# A nanobody against a UPF0033 domain-containing protein

The target is a UPF0033 domain-containing protein from a Candidatus Rokubacteria bacterium.

Target sequence: MPVVADKMIDCLGLFCPMPIVKTREALLRMEPGQVLEVTSDDPGSEADMKSWAARTGNELLEMQRNGAVFRFFVRKAR

Starting nanobody, numbered sequentially along the chain: QVKLEESGGGLVQAGGSLRLSCAASGSISNLMFQGWFRQAPGKEREFVADILVLFGETYYADSVKGRFTIYRDNYKNTVYLQMNSLKPEDTAVYYCNAALFGKSPPYWGQGTQVTVSS

Computed backbone of the complex, before any changes:
Amino acid sequence: MPVVADKMIDCLGLFCPMPIVKTREALLRMEPGQVLEVTSDDPGSEADMKSWAARTGNELLEMQRNGAVFRFFVRKAR
Amino acid sequence: QVKLEESGGGLVQAGGSLRLSCAASGSISNLMFQGWFRQAPGKEREFVADILVLFGETYYADSVKGRFTIYRDNYKNTVYLQMNSLKPEDTAVYYCNAALFGKSPPYWGQGTQVTVSS
């Protein structure tokens, strides 16, 4: 079954640290267990999102890549 | 090129306290996280505490929450780990760790031994 997001944010055209900043801002307004989809075309965002999720305890459920565009699915921790 | 210099490890009795320090230097303008991991003999390295530098937000492993406090001196680019109410289970080599935006893998210090005797 595909991952279904509860909220989506569009970070296309943004460079570090902004995709992480926007992800953090969005998750602050969400409930634990909810899933955020983040779209980014910053080449550094794959490493940044993996590191940020692991270190904050949020779960990176899936990363999809289509050319230069990443779609991250992040579940907010309890 | 990031250099992480740890200090403050040692031998302490259970219930005691230690403070670890980690000074970061070099190309650190894009520093995302600075914090601590630990590894006990025969175990995998585990997360202890972290600071998201841009926002000053702190994160702790459940096993140390309430006993350990991480804080940072932004002028010195140094993080400290205040370890209180130490238990023999806290015995490990403690590694400073730094992650930079847009960079992988993160940087590691050489480690400092903490030994808690019963």
């Amino acid at each position: 079954m595909p991952v279904v997001a509860d909220k989506m944010i569009d970070c296309l055209g943004l460079f570090c640290p902004m995709p992480i900043v926007k992800t953090r801002e969005a998750l602050l307004r969400m409930e634990p267990g909810q899933v955020l989809e983040v779209t980014s075309d910053d080449p550094g965002s794959e490493a940044d999102m993996k590191s940020w999720a692991a270190r904050t305890g949020n779960e990176l459920l899936e990363m999809q890549r289509n050319g230069a565009v990443f779609r991250f699915f992040v579940r907010k921790a309890r | 090129q990031v250099k992480l210099e740890e200090s403050g490890g040692g031998l302490v009795q259970a219930g005691g306290s230690l403070r670890l320090s980690c000074a970061a230097s070099g190309s650190i303008s894009n520093l995302m996280f600075q914090g601590w991991f630990r590894q006990a003999p025969g175990k995998e390295r585990e997360f202890v505490a972290d600071i998201l530098v841009l926002f000053g937000e702190t994160y702790y492993a459940d096993s140390v929450k309430g006993r350990f406090t991480i804080y940072r001196d932004n002028y010195k680019n140094t993080v400290y780990l205040q370890m209180n109410s130490l238990k023999p289970e806290d015995t490990a080599v403690y590694y400073c760790n730094a992650a930079l935006f847009g960079k992988s893998p993160p940087y590691w210090g050489q480690g400092t031994q903490v030994t808690v005797s019963s």

All structures and binding outcomes here are computed predictions, not measurements.

Mutant 1. In the binder, glutamine 34 (CDR1) changes to arginine and leucine 54 (CDR2) to tyrosine. Gln34 grazes target Arg55, and Leu54 grazes target Pro17 and Val21. These changes within the binding region are predicted to disfavor binding relative to the starting design. No reliable pose emerges. A positive charge near Arg55 may be repelled, or tyrosine may be too bulky.

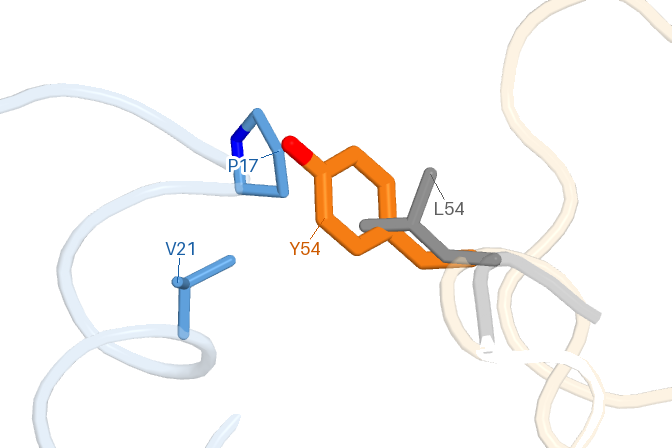
Leucine 54 to tyrosine near target Pro17 and Val21, with the old side chain gray, the new one orange and target residues blue. Only one of the repeated predictions is pictured each time, with dashes for its possible hydrogen bonds; the discussion ignores those that don't recur across predictions.

Mutant 2. Binder phenylalanine 33 (CDR1), which lies against target Trp52, Arg55 and Thr56, changes to isoleucine. Leucine 100 (CDR3), at the edge of target Asp48, changes to serine. Introducing the pair greatly lowers predicted affinity and leaves the pose uncertain. Isoleucine lacks a flat face to offer tryptophan and arginine, a plausible cost, though the serine may also contribute.

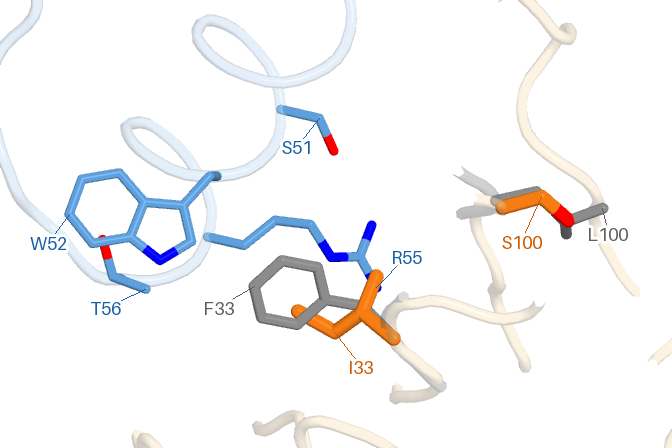
Phenylalanine 33 to isoleucine and leucine 100 to serine, laid onto the earlier pose beside target Trp52, Arg55 and Thr56.

Mutant 3. Binder phenylalanine 55 (CDR2) changes to serine and leucine 100 to asparagine. Phe55 covers target Val21 and Arg24, while Leu100 only brushes Asp48. The two together: a much worse binder, by prediction. The complex has no dependable model. Serine is probably too small and polar to replace the ring, but this mutant, like the last, also gives up Leu100, which could help shape its loop.

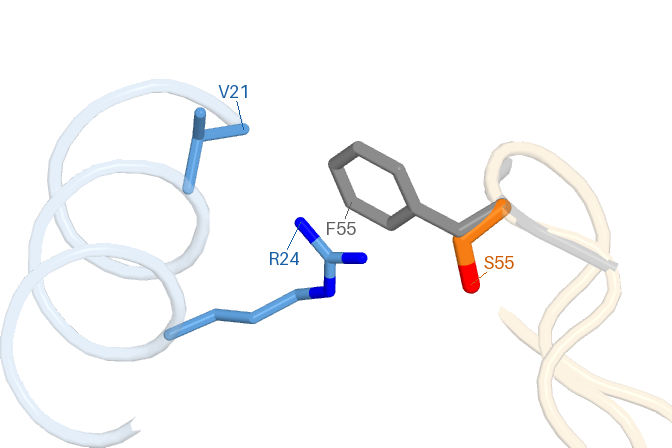
Phenylalanine 55 to serine, overlaid on the earlier pose with target Val21 and Arg24.

Mutant 4. Binder glutamate 57 (CDR2) and glycine 102 (CDR3) both change to leucine. Glu57 rests against target Arg24 and forms a salt bridge with it, and the backbone of Gly102 hydrogen-bonds to target Asp48. The modelled grip of this variant loosens sharply, and its placement is unresolved. Leucine cannot form the salt bridge, which may explain the loss, although the two changes are not separated.

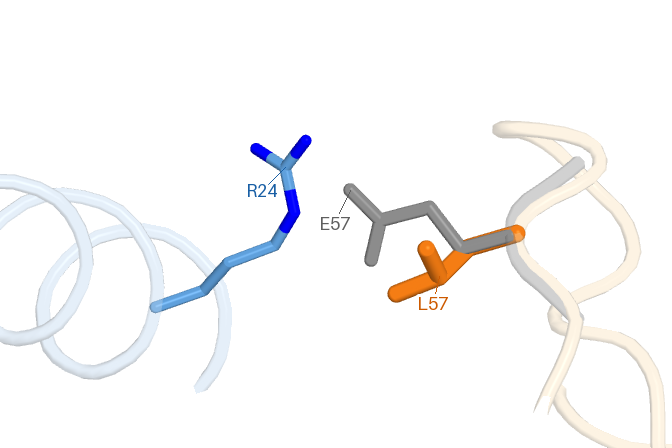
Glutamate 57 to leucine, superimposed on the earlier pose next to target Arg24.

Mutant 5. Binder phenylalanine 33, set against target Trp52, Arg55 and Thr56, changes to tyrosine. Asparagine 97 (CDR3), which hydrogen-bonds to Arg55, changes to aspartate. Within the binding region, these changes are computed to disfavor binding. No trustworthy pose results. Both look conservative, but burying an added hydroxyl or charge costs favorable contact with water, and either could be responsible.

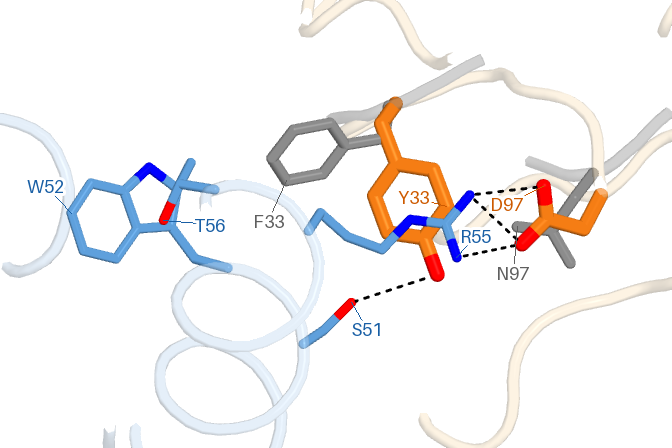
Phenylalanine 33 to tyrosine and asparagine 97 to aspartate, with target Ser51, Trp52, Arg55 and Thr56.

Mutant 6. Binder phenylalanine 101 (CDR3) changes to tryptophan. The phenyl ring sits against Cys16 and Pro17 in a target loop and the helical residues Ile20 and Asp48. Introducing tryptophan raises predicted affinity, and this becomes the best design so far. Trp101 keeps the same partners, while binder Met32 gains contact with target Trp52 and binder Ala99 eases away from Arg55. The larger ring probably fills this mostly nonpolar site more completely.

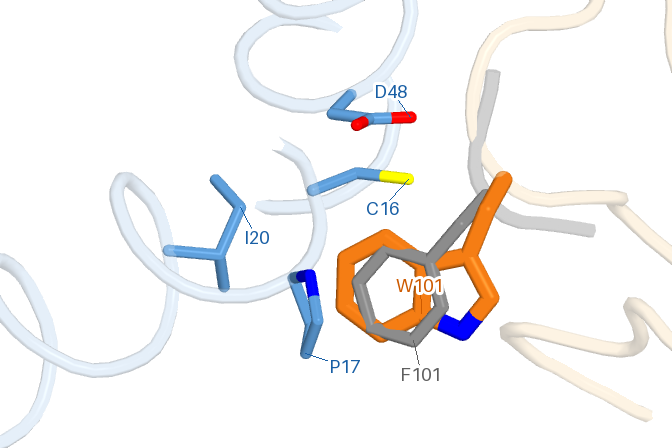
Phenylalanine 101 to tryptophan among target Cys16, Pro17, Ile20 and Asp48.

Mutant 7. Binder alanine 99 (CDR3), lightly touching target Ser51 and Arg55, changes to methionine. Tryptophan 101, against Cys16, Pro17, Ile20 and Asp48, changes to glutamine. This combination: a far worse binder in the prediction than mutant 6. No convincing pose is found. Glutamine likely covers the nonpolar site poorly, and methionine may crowd the target helix.

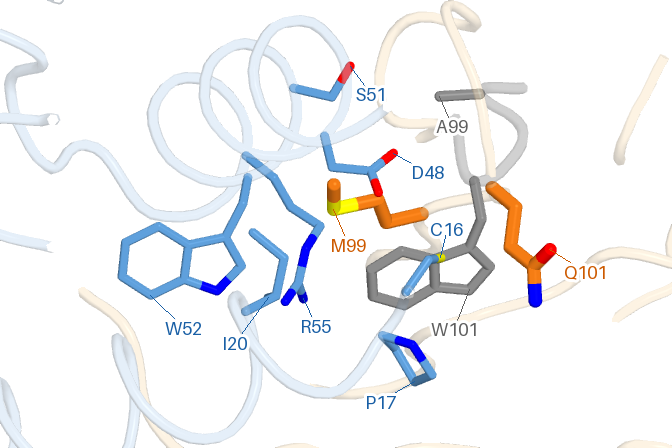
Tryptophan 101 to glutamine and alanine 99 to methionine, with target residues including Pro17, Ile20, Ser51 and Arg55.

Mutant 8. Binder phenylalanine 33, now packed against target Trp52 and Arg55, changes to histidine. The predicted grip of the variant loosens. His33 meets Ser51 and Arg55 but no longer packs with Trp52, and binder Phe47 comes against Arg55. Together with the isoleucine and tyrosine mutants, this suggests a preference for a ring that is both aromatic and wholly nonpolar.

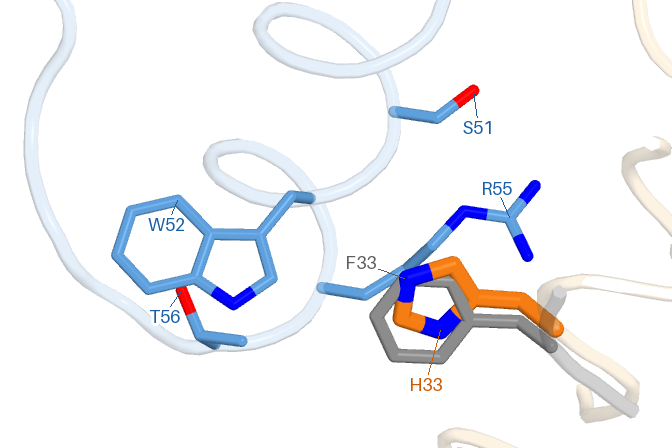
Phenylalanine 33 to histidine beside target Ser51, Trp52, Arg55 and Thr56.

Mutant 9. Binder aspartate 50 (CDR2), salt-bridged to target Arg55, and glycine 102, bonded through its backbone to Asp48, both change to asparagine. These changes in the binding region are expected to disfavor binding. Asn50 still lies against Arg55 but loses the salt bridge. Asn102 keeps the backbone bond, touches target Cys16 and Gly44, and adds hydrogen bonds to Asp48 and the Gly44 backbone. The lost charge pair may outweigh these additions.

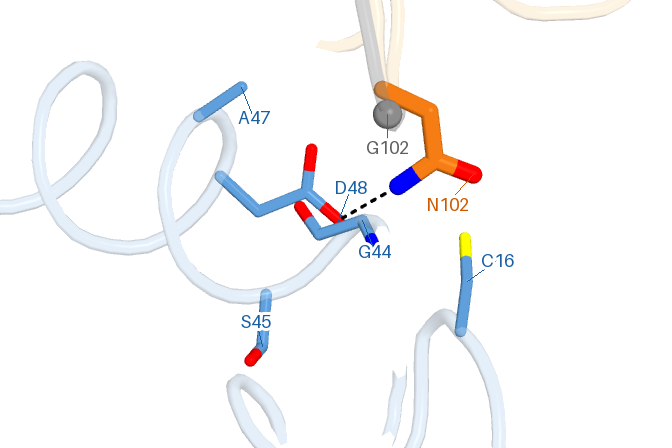
Glycine 102 to asparagine near target Cys16, Gly44 and Asp48.

Mutant 10. Binder leucine 52 (CDR2) changes to phenylalanine and proline 106 (CDR3) to serine. Leu52 only just reaches target Trp52, and Pro106 only just reaches Arg55. Introducing both greatly raises predicted affinity, making this the best design so far. Phe52 packs against target Trp52, while Ser106 stays peripheral. Binder Met32 also meets Ile20, Ala99 returns to Arg55, and Asp62 forms a salt bridge with target Arg78. Contact between the aromatic rings is a likely source of the gain, though this mutant does not isolate it.

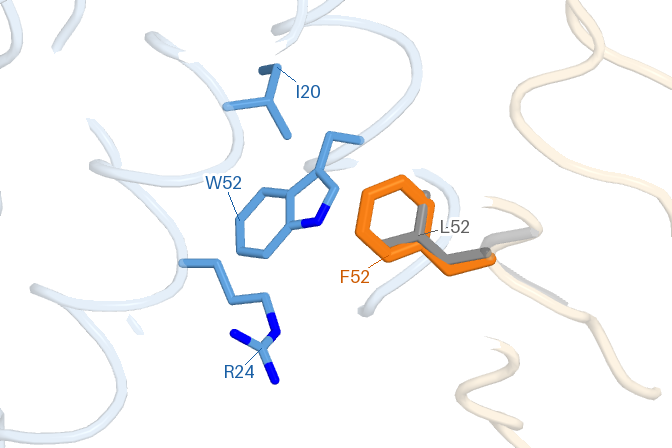
Leucine 52 to phenylalanine, with target Ile20, Arg24 and Trp52.

Mutant 11. Binder asparagine 97, hydrogen-bonded to target Arg55 through both side chain and backbone, changes to leucine. Glycine 102, with its backbone bond to Asp48, changes to proline. The pair: a much worse predicted binder than mutant 10. Its pose is undetermined. Leucine has no polar side-chain atoms and proline has no backbone NH, so each may remove a hydrogen bond.

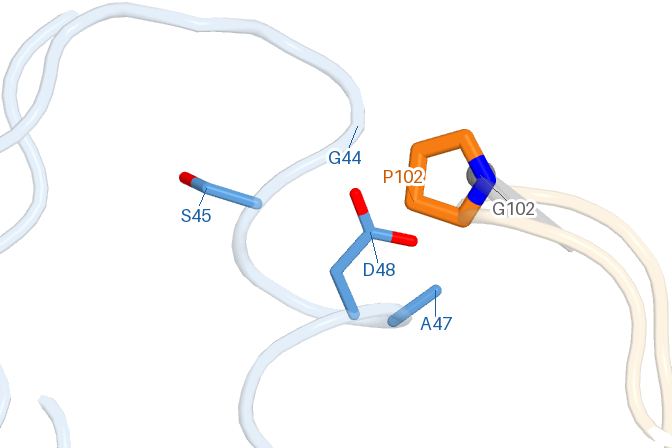
Glycine 102 to proline, placed on the earlier pose near target Gly44 and Asp48.

Mutant 12. Binder isoleucine 28 (CDR1), which has no lasting target contact, changes to valine. Glutamate 57, packed against and salt-bridged to target Arg24, changes to aspartate. The computed grip tightens, and both changes pass into the best design so far. Val28 remains out of contact. Asp57 keeps the salt bridge without the packing, binder Phe52 now reaches Arg24, and the Asp62 bridge to Arg78 disappears. The shorter acid may leave room for the ring, although an indirect effect of valine is possible.

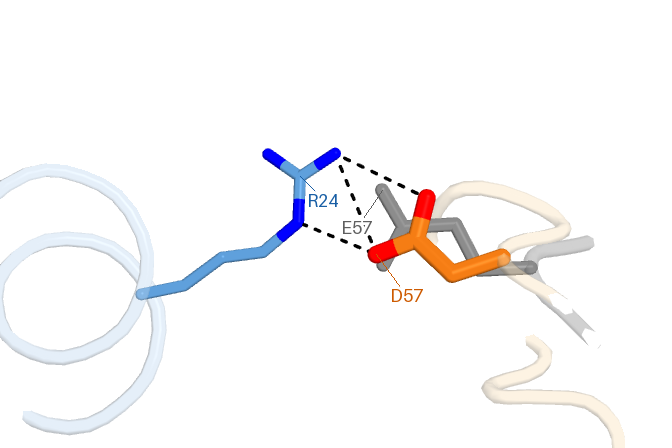
Glutamate 57 to aspartate beside target Arg24.

Mutant 13. Binder aspartate 57, the salt-bridge partner of target Arg24, changes to threonine. This change within the binding region is predicted to disfavor binding strongly relative to mutant 12. Thr57 still hydrogen-bonds to Arg24. Since the side chains are similar in size, the missing negative charge is the likely cause.

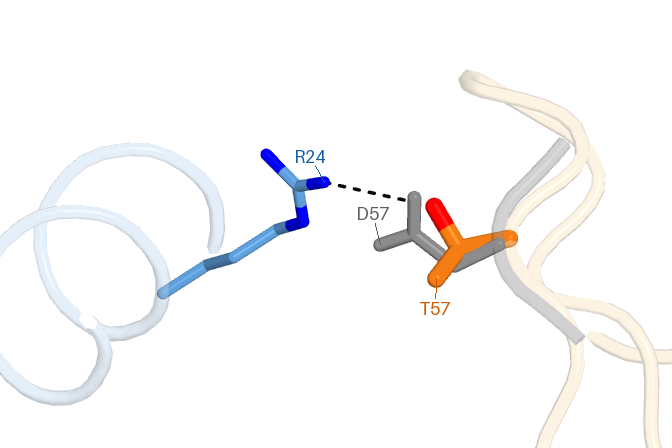
Aspartate 57 to threonine beside target Arg24.

Mutant 14. Binder lysine 103 (CDR3), which skims target Ala47 and Ser51, changes to glutamine. Introducing it keeps predicted affinity about the same, and the change is not retained. Gln103 skims the same residues. The charge at this marginal position apparently matters little.

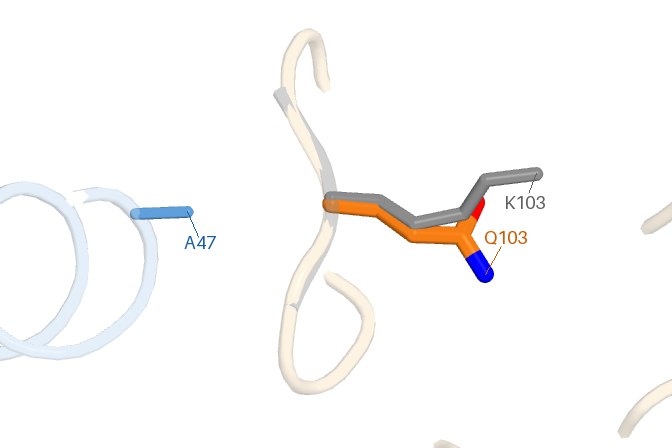
Lysine 103 to glutamine near target Ala47.

Mutant 15. Binder asparagine 30 (CDR1), without steady target contact, changes to serine, and alanine 99, against target Arg55, to proline. These two: essentially no change in predicted binding, so neither is kept. Ser30 stays clear of the target. Pro99 touches Ser51 as well as Arg55, and binder Phe37 also meets Arg55. A compact residue seems to fit at position 99, but the added contacts bring no evident benefit.

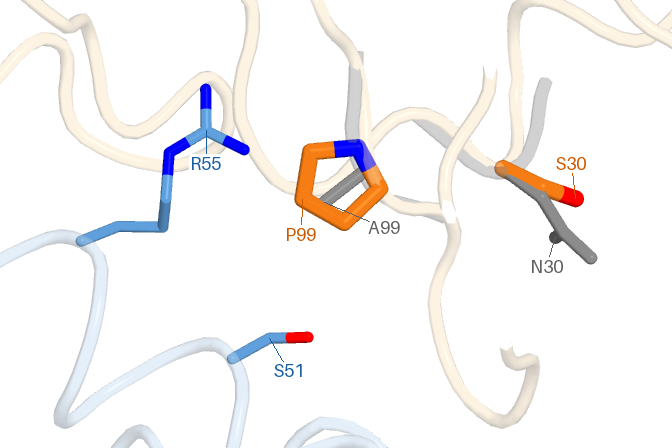
Alanine 99 to proline and asparagine 30 to serine, with target Ser51 and Arg55.

Mutant 16. Binder phenylalanine 52, against target Arg24 and Trp52, changes back to leucine. The modelled grip loosens greatly. Leu52 makes only glancing contact with either residue. This single change shows the value of Phe52, whose broad ring probably spans a gap that leucine cannot, and supports its part in the gain of mutant 10.

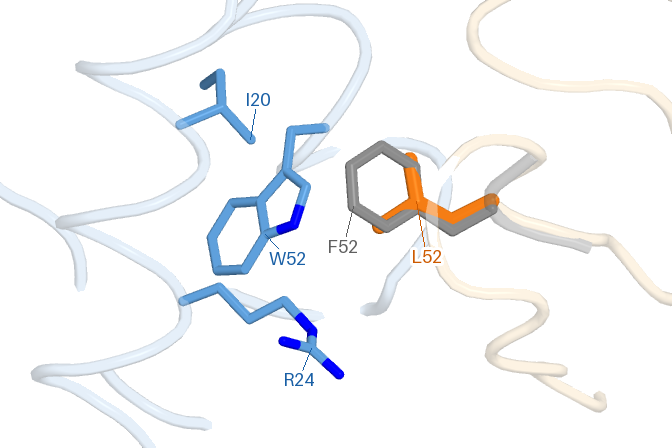
Phenylalanine 52 to leucine, with target Ile20, Arg24 and Trp52.

Mutant 17. Binder phenylalanine 52, in contact with target Arg24 and Trp52, changes to glutamine, and glycine 102, backbone-bonded to Asp48, to arginine. Within the binding region, the pair is predicted to disfavor binding. Gln52 scarcely reaches Trp52, and binder Met32 loses target Ile20 and Ser51. Arg102 keeps the backbone bond, lies against Cys16 and Gly44, and forms a salt bridge with target Asp42. That bridge may partly offset the missing ring, but arginine is not tested alone.

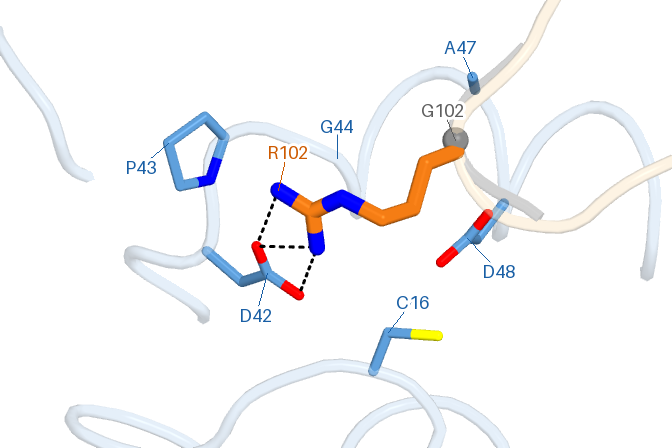
Glycine 102 to arginine near target Cys16, Asp42, Gly44 and Asp48.

Mutant 18. Binder aspartate 57, paired with target Arg24, changes to tyrosine. Introducing it greatly lowers predicted affinity. Tyr57 lies against Arg24 without a salt bridge, and binder Phe52 and Phe55 both lose contact with that arginine. The ring seems to displace its neighbors while, like leucine and threonine, lacking the charge this site favors.

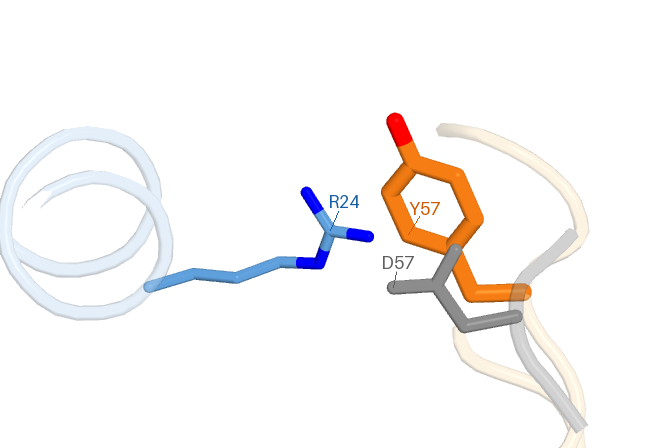
Aspartate 57 to tyrosine beside target Arg24.

The best design overall is mutant 12, which has a confidently modelled interface and is predicted to bind far better than the start. It carries isoleucine 28 to valine, leucine 52 to phenylalanine, glutamate 57 to aspartate, phenylalanine 101 to tryptophan and proline 106 to serine.

Final sequence: QVKLEESGGGLVQAGGSLRLSCAASGSVSNLMFQGWFRQAPGKEREFVADIFVLFGDTYYADSVKGRFTIYRDNYKNTVYLQMNSLKPEDTAVYYCNAALWGKSPSYWGQGTQVTVSS

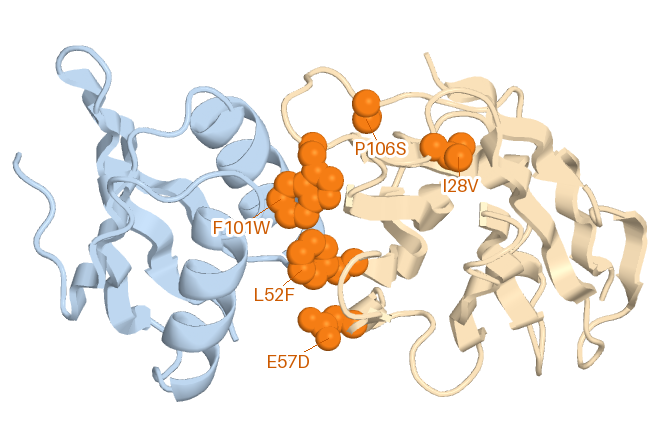
The final complex, with the target pale blue, the binder pale orange and the side chains that differ from the start as orange spheres.

For this largely helical target surface, the predictions favor aromatic packing combined with acids facing the arginines. Binder Trp101 covers target Cys16, Pro17, Ile20 and Asp48, Phe52 spans Arg24 and Trp52, and Phe33 lies against Trp52, Arg55 and Thr56. Target Arg24 is best met by an acid at binder position 57, with aspartate in the best design. Less directly, mutants with paired changes support keeping binder Phe55 against Val21 and Arg24, Asp50 and Asn97 at Arg55, and a backbone at position 102 that can hydrogen-bond to Asp48. Binder Met32, Leu54, Tyr59 and Ala99 complete the packing.

The predictions argue against smaller or more polar replacements for the rings, neutral residues in place of the acids, and probably proline at position 102. Binder positions 30 and 103 appear tolerant, and new contacts elsewhere do not make up for losing a well-placed ring or salt bridge.